# Editing a minibinder against a bacterial glycine cleavage system H protein

Target sequence: MSKANGCDLPEDLYYLIEKHVWARPDGDEVIIGLTDVAQNMAKTIISVSLKAAAKPIKRGRSLATVESGKWVGPVPCPVEGEVISVNERLMTSPGLLNSDPYGEGWVARVRPNDWSSDVTELVTGADGVGAYREFLDAEGIVCSD

Starting binder, 73 residues: SLSYRIKAEIFYKLAEKMEEMFSENPNIDFFEVMDELEDLAVEYVKEEGGTEDDLESILTEILRLLLRRKRAQ

Computed backbone of the complex, before any changes:
């Protein structure tokens, strides 16, 4: 597990850095969630609202809204496509976003209209994690337990 | 970046649209309202020559209002 400034950033994911969103391709779908950076900055997440499945979504629009004591904000979709499913466990167990952001804390599955186009706006691999680290350094962002 | 007055004007336009949507359909889906407000916010900020930071700050404030409104129902 690669770390940057105390935050976990797996190299096998795609990132929309400035929104702190990750994407994991799985067949013709992508799984989307908030990064370890996002959950660390938000602190304890107490509420999640989820978009309904079987709905179209434009790139940048909200898949979910997240509330903590410190923060309220959307989970923007990094691709354009159709929402296939959403993680309804987050409505009863929002803390999964804090404890397991890359696993059980997933937010939605989306089938992209054109992944090859959308992916050009994302970063991945060692170079992607490096770019994320540079962003964290520039913004003064550090993860802590 | 946009002046406080221009951002307030955009916020009020969005708040007006939000109230209109709830008036027309009191049971309207939260994300249907959110989608429309996000689309309008992008359009209004672009028309005024604003930045992504301007857009993000306006969307944050309208989201807070929307959540407060939903809780009051």
């Amino acid at each position: 597990m690669s770390k940057a400034n105390g935050c976990d950033l797996p190299e096998d994911l795609y990132y929309l850095i400035e929104k702190h969103v990750w994407a994991r391709p799985d067949g013709d779908e992508v799984i989307i969630g908030l990064t370890d950076v996002a959950q660390n900055m938000a602190k304890t997440i107490i509420s999640v609202s989820l978009k309904a499945a079987a709905k179209p979504i434009k790139r940048g629009r909200s898949l979910a809204t997240v509330e903590s004591g410190k923060w309220v904000g959307p989970v923007p979709c990094p691709v354009e496509g159709e929402v296939i499913s959403v993680n309804e466990r987050l409505m009863t167990s929002p803390g999964l976003l804090n404890s397991d952001p890359y696993g059980e804390g997933w937010v939605a599955r989306v089938r992209p209209n054109d992944w090859s186009s959308d992916v050009t706006e994302l970063v991945t691999g060692a170079d992607g994690v490096g770019a994320y680290r540079e962003f964290l350094d520039a913004e003064g962002i550090v993860c802590s337990d | 970046s946009l002046s406080y007055r221009i951002k307030a004007e955009i916020f009020y336009k969005l708040a007006e649209k939000m109230e209109e949507m709830f008036s027309e359909n009191p049971n309207i889906d939260f994300f249907e309202v959110m989608d429309e407000l996000e689309d309008l916010a992008v359009e209004y900020v672009k028309e005024e020559g604003g930045t992504e930071d301007d857009l993000e700050s306006i969307l944050t404030e309208i989201l807070r209002l929307l959540l407060r409104r939903k809780r009051a129902q």

The site on the H protein is a set of strands and adjoining loops, where Thr65 and Val72 offer packing surface among serines and the charged Lys51, Arg61 and Glu67. The binder meets it with helices 2 and 3. All structures and outcomes here are computed from modelled interfaces, not measured.

Each mutant edits the binder and is compared with the parent sequence, the best design up to that point.

## 1. Positions 67 and 71

Q: What do leucine 67 to phenylalanine and arginine 71 to tyrosine do in helix 3?

A: Together they are predicted to be harmful. Phe67 keeps leucine's packing on target Val72 and adds Thr65, while Tyr71 trades a salt bridge with target Glu67 for a hydrogen bond to Ser49. Losing the charge pair may outweigh the added packing, but neither edit is tested alone.

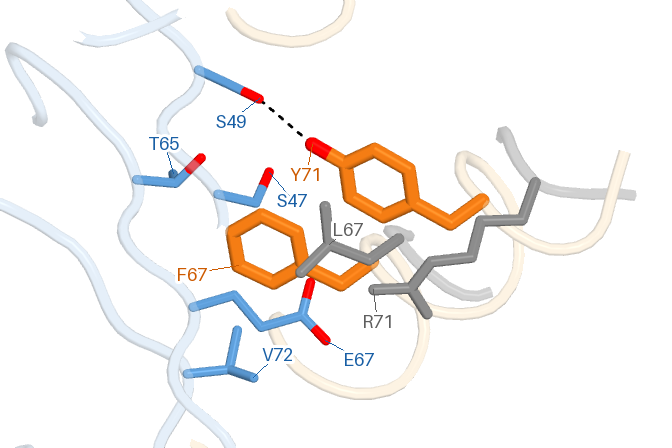
Leucine 67 to phenylalanine and arginine 71 to tyrosine near target Ser49, Thr65, Glu67 and Val72, with old side chains gray, new ones orange and target residues blue. Each close-up shows one of several predicted models, with close polar atoms joined by dashes; a bond that most other predictions lack is treated as absent in the text.

## 2. Position 39

Q: How does aspartate 39 to asparagine, in helix 2, fare?

A: The prediction is harmful. The salt bridge with target Arg61 becomes a neutral hydrogen bond. The two side chains have nearly the same shape, so the negative charge is probably what matters.

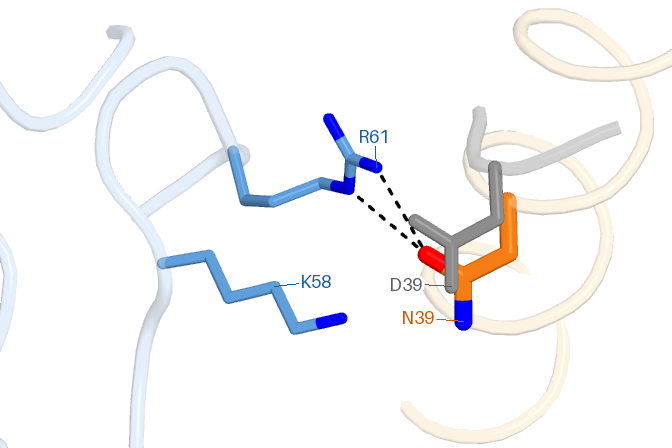
Aspartate 39 to asparagine, with target Lys58 and Arg61.

## 3. Position 31

Q: What follows from phenylalanine 31 to histidine in helix 2?

A: This edit is predicted to be very harmful. Phe31 lies against target Ser49, Leu50, Lys51, Ala64 and Thr65, whereas the mutant cannot be placed reliably on the target. A smaller, more polar ring seems a poor substitute on this patch.

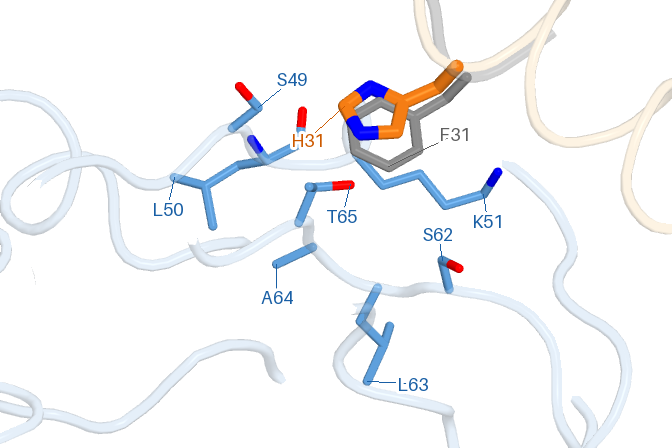
Phenylalanine 31 to histidine, with target Ser49 to Lys51 and Ser62 to Thr65.

## 4. Position 67

Q: What is the effect of leucine 67 to aspartate?

A: It is predicted to be harmful. Leucine's contact with target Val72 disappears, and the new carboxylate sits near target Glu67, where like charges probably repel. Binder Phe30 also leaves target Thr65, and binder Leu63 exchanges target Val72 for Pro74.

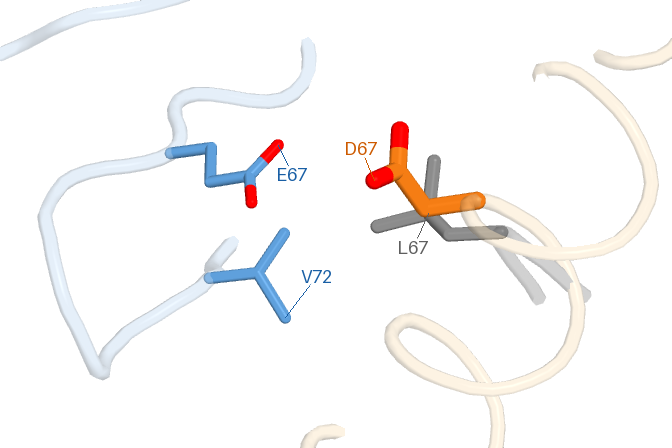
Leucine 67 to aspartate, with target Glu67 and Val72.

## 5. Positions 67 and 71

Q: What about leucine 67 to tyrosine with arginine 71 to tyrosine?

A: The pair is predicted to be harmful. The parent's residues touch target Val72 and Glu67, but the mutant's placement is too uncertain to assign new contacts. As in mutant 1, the binder gains two bulky rings and gives up a positive charge, and either could be responsible.

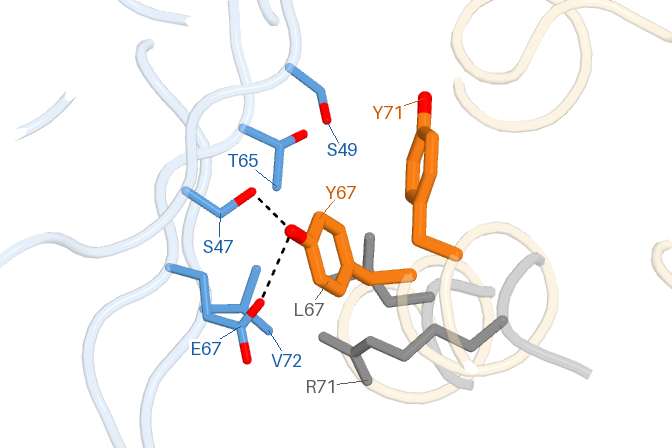
Leucine 67 and arginine 71 to tyrosine, with target Ser47, Ser49, Thr65, Glu67 and Val72.

## 6. Position 12

Q: What does tyrosine 12 to asparagine do in helix 1?

A: The edit is predicted to be helpful, and this mutant becomes the parent sequence. Neither side chain makes a lasting target contact. Elsewhere, binder Phe31 picks up target Ser62, binder Asp35 moves its salt bridge from target Lys51 to Arg61, and binder Glu38 stops packing against that arginine. The effect appears indirect, and the contacts leave its cause unclear.

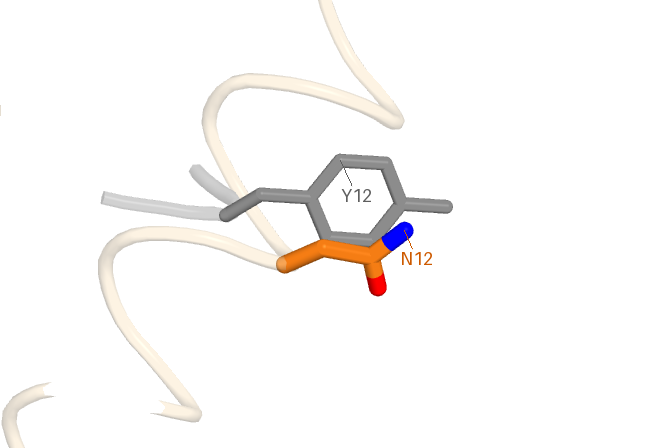
Tyrosine 12 to asparagine, with no target residue near enough to draw.

## 7. Position 31

Q: How does phenylalanine 31 to isoleucine compare?

A: It comes out as very harmful in the prediction. Ile31 still touches target Leu50, Lys51, Ser62 and Ala64 but misses Ser49 and Thr65. Despite a few new contacts nearby, binder Asp35 and Glu38 both lose salt bridges with target Arg61. Being hydrophobic is apparently not enough, and the patch seems to need a broad, flat ring.

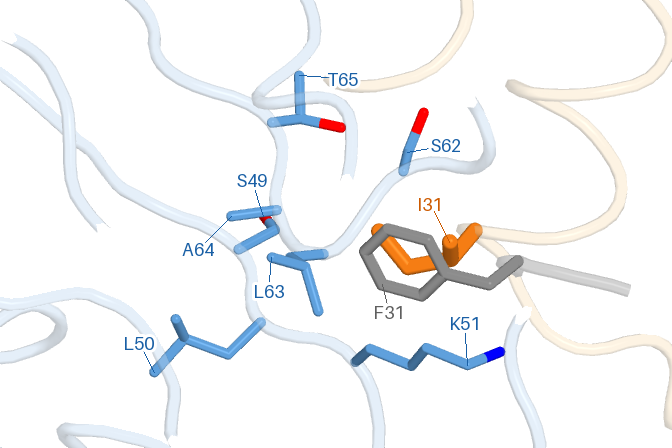
Phenylalanine 31 to isoleucine, with target Ser49 to Lys51 and Ser62 to Thr65.

## 8. Position 30

Q: What happens with phenylalanine 30 to tyrosine in helix 2?

A: The added hydroxyl is predicted to be harmful. The ring no longer rests on target Thr65, nor does binder Leu63, and the salt bridges from binder Asp35 and Glu38 to target Arg61 disappear. New hydrogen bonds to target Ser62 and Trp71 apparently do not compensate.

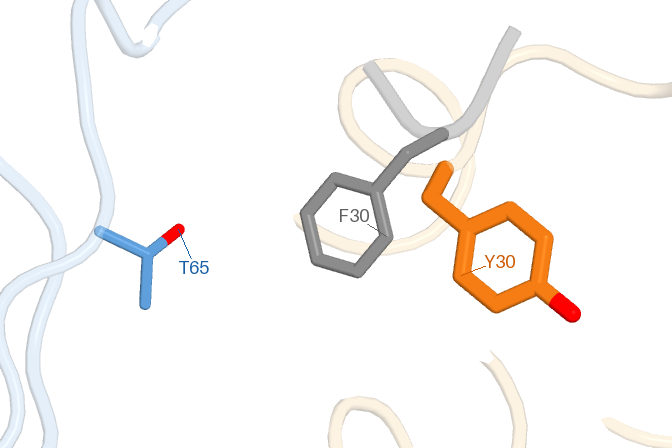
Phenylalanine 30 to tyrosine, with target Thr65.

## 9. Position 38

Q: What comes of glutamate 38 to isoleucine in helix 2?

A: This edit is predicted to be very helpful, and it joins the parent sequence. A salt bridge with target Arg61 gives way to packing on Pro74, which binder Met34 now touches too. Binder Asp35 trades its own bridge for hydrogen bonds to target Ser62, while binder Phe30 and Leu63 leave target Thr65. Covering the nonpolar proline ring plausibly repays these losses, since exposed charge pairs must compete with water.

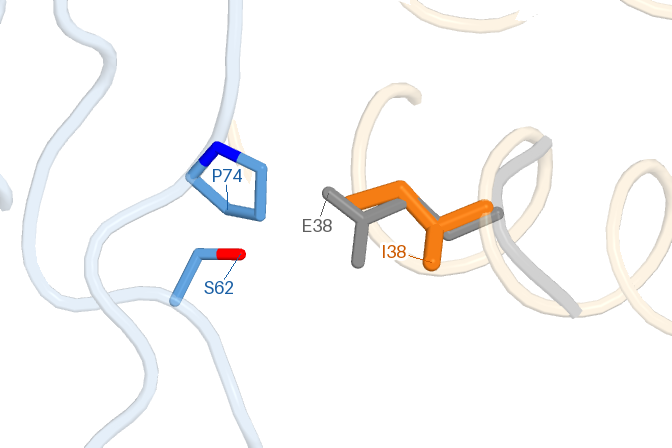
Glutamate 38 to isoleucine, with target Ser62 and Pro74 and the old binder laid onto the new pose.

## 10. Position 57

Q: What does serine 57 to alanine do in helix 3?

A: It is predicted to be harmless, with no real gain, so the parent sequence stays. Neither small side chain engages the target consistently, which fits the unchanged result.

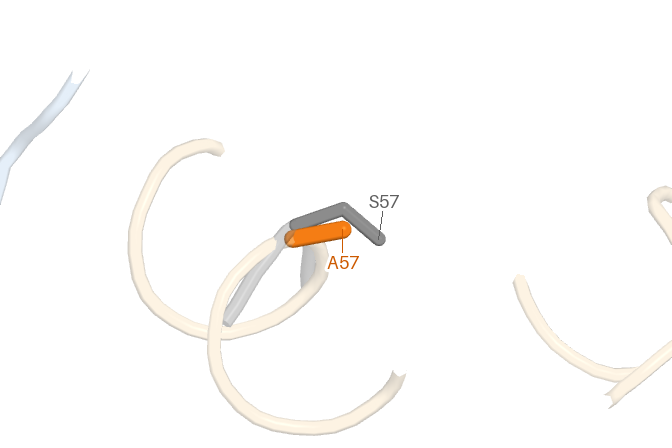
Serine 57 to alanine, with no target residue near enough to draw.

## 11. Positions 34 and 69

Q: How do methionine 34 to glutamine in helix 2 and arginine 69 to histidine in helix 3 fare?

A: The pair is predicted to be helpful, and both edits carry forward. Met34 packs against target Thr65 and Pro74. Gln34 keeps the Thr65 contact and hydrogen-bonds to target Ser62, Thr65 and the Ala64 backbone. Binder position 69 has no regular target contact before or after. These polar groups may make a large nonpolar side chain a poor fit at 34, though the credit cannot be divided between the edits.

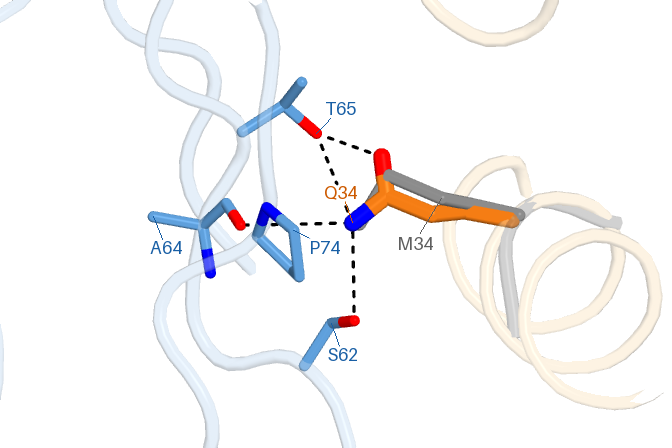
Methionine 34 to glutamine, with target Ser62, Ala64, Thr65 and Pro74.

## 12. Positions 34 and 63

Q: What about glutamine 34 to tyrosine with leucine 63 to isoleucine in helix 3?

A: Very harmful is the prediction for this pair. Tyr34 packs on target Ser62, Thr65 and Pro74 but keeps only the Thr65 hydrogen bond. Ile63 holds target Val72 and loses Gly73, and binder Thr60 comes away from target Trp71 and Val72. Either the bulky ring or the altered branching could be unseating helix 3.

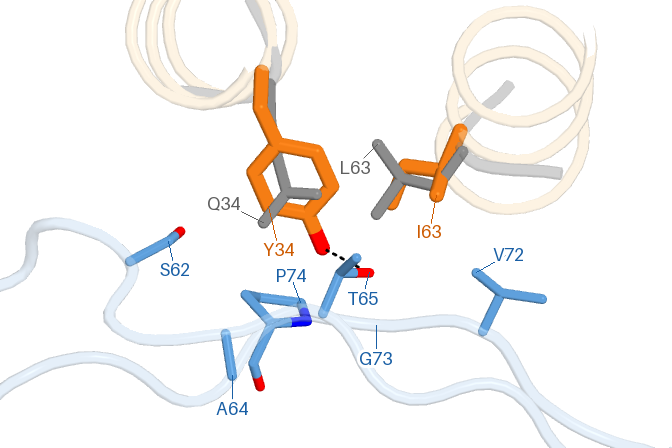
Glutamine 34 to tyrosine and leucine 63 to isoleucine, with target Ser62, Ala64, Thr65 and Val72 to Pro74.

## 13. Position 34

Q: What is the result of glutamine 34 to leucine?

A: The edit is predicted to be very harmful. Leu34 touches target Thr65 but makes none of glutamine's hydrogen bonds. Binder Thr60 also loses target Val72, and binder Leu67 loses target Thr65. Leucine may crowd the polar patch and shield it from water without offering a bonding partner.

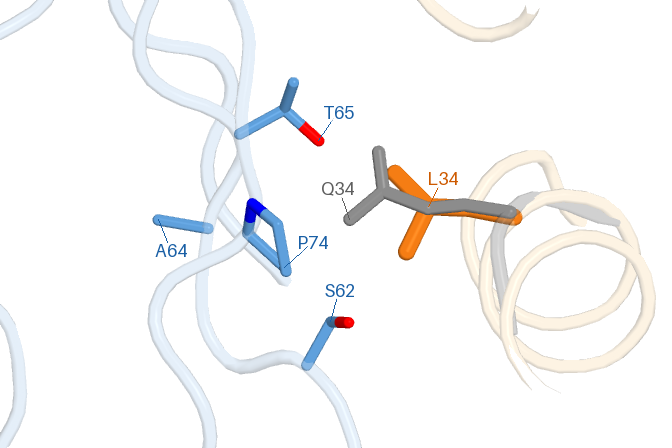
Glutamine 34 to leucine, with target Ser62, Ala64, Thr65 and Pro74.

## 14. Positions 32 and 34

Q: What do glutamate 32 to aspartate and glutamine 34 to alanine do in helix 2?

A: Together they are predicted to be harmless but no better, and neither is kept. Binder position 32 has no stable target contact either way, and Ala34 gives up all of glutamine's. Binder Phe30 regains target Thr65, and binder Arg64 bonds to the target's Ser68 backbone, perhaps compensating. Glutamine's hydrogen bonds therefore look dispensable, and avoiding nonpolar bulk may matter more.

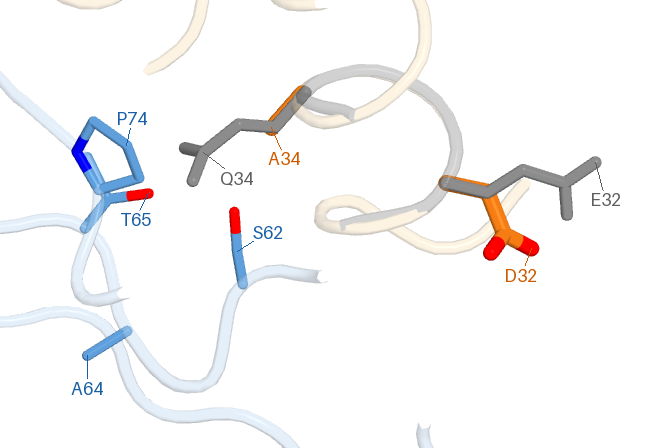
Glutamine 34 to alanine and glutamate 32 to aspartate, with target Ser62, Ala64, Thr65 and Pro74.

## 15. Position 56

Q: What follows from glutamate 56 to aspartate in helix 3?

A: The prediction is harmless, about level with the parent sequence, which is retained. The shorter side chain no longer reaches target Trp71, suggesting that this contact contributes little.

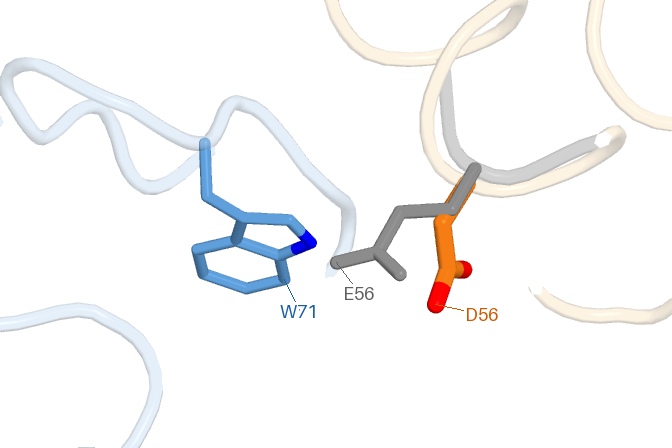
Glutamate 56 to aspartate, with target Trp71.

## 16. Positions 31 and 67

Q: How does phenylalanine 31 to tyrosine fare with leucine 67 to aspartate?

A: This mutant is predicted to be very harmful. Tyr31 keeps most of the ring's packing and adds hydrogen bonds to target Ser49 and the Leu50 backbone. Asp67 replaces packing on target Thr65 and Glu67 with a like-charge approach to that glutamate. Binder Gln34 and Arg71 also lose contacts. Aspartate is already unfavorable in mutant 4, so the tyrosine's share is unknown.

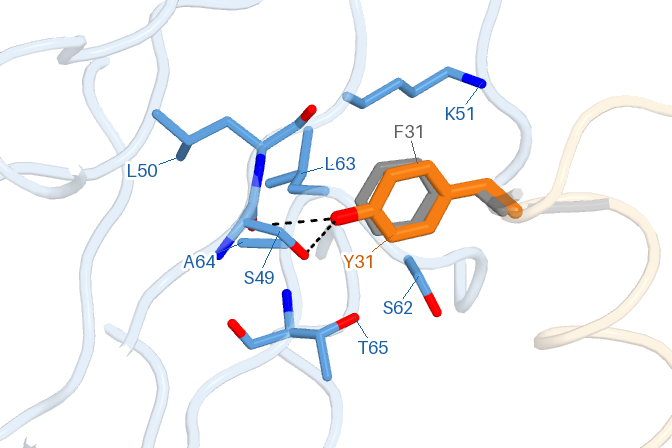
Phenylalanine 31 to tyrosine, with target Ser49 to Lys51 and Ser62 to Thr65.

## 17. Position 64

Q: What does arginine 64 to glutamine do in helix 3?

A: It is predicted to be harmless, without an advantage, so the parent sequence stands. Gln64 still packs on target Val72 but drops arginine's hydrogen bond to the Gly69 backbone, and binder Gln34 loses its bond to target Ala64. Neither bond appears essential.

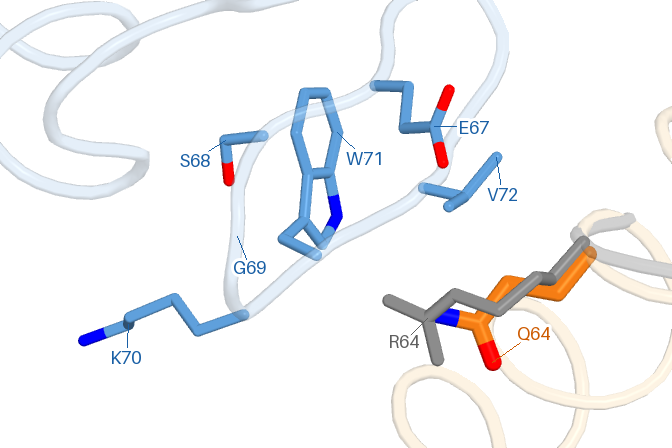
Arginine 64 to glutamine, with target Glu67 to Val72.

## 18. Position 38

Q: What is the effect of isoleucine 38 to glutamine?

A: The edit is predicted to be harmful. Isoleucine sits against target Pro74, whereas glutamine only grazes Pro74 and Ser62. Like the original glutamate, this flexible polar side chain seems less suited to the proline ring.

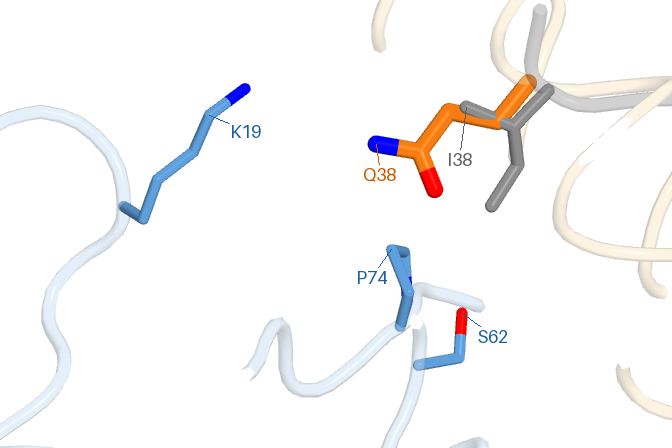
Isoleucine 38 to glutamine, with target Lys19, Ser62 and Pro74.

## The best design

Mutant 11 is the best overall, carrying tyrosine 12 to asparagine, methionine 34 to glutamine, glutamate 38 to isoleucine and arginine 69 to histidine. Its interface is modelled with confidence, and it is predicted to bind far better than the starting design.

Final sequence: SLSYRIKAEIFNKLAEKMEEMFSENPNIDFFEVQDELIDLAVEYVKEEGGTEDDLESILTEILRLLLRHKRAQ

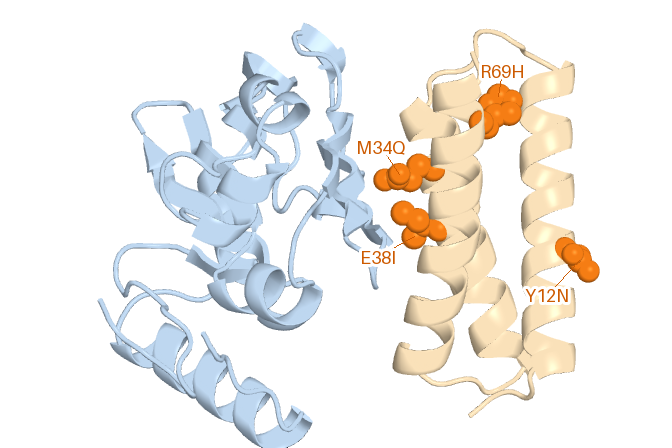
The final complex, with the target pale blue, the binder pale orange and side chains that differ from the start as orange spheres.

## What this target wants

On helix 2, the predictions favor phenylalanine at binder position 31, spread across target Ser49 to Lys51, Ser62 and Ala64, and a nonpolar isoleucine at 38 against target Pro74. Position 34 suits glutamine beside target Ser62 and Thr65, with alanine apparently tolerated. Binder Asp35 bonds to target Ser62, and position 39 prefers a negative charge facing target Arg61.

On helix 3, the favored design lays Thr60, Leu63 and Arg64 along target Val72, with Leu67 and a positive Arg71 beside target Glu67. Binder positions 56, 57 and 64 accept the conservative edits tried.

The predictions disfavor histidine or isoleucine at binder position 31, tyrosine at 30, leucine at 34, glutamate or glutamine at 38, and a negative charge at 67. Tyrosine at 34 and aromatic rings at 67 and 71 also fare poorly, though they are seen only in paired edits.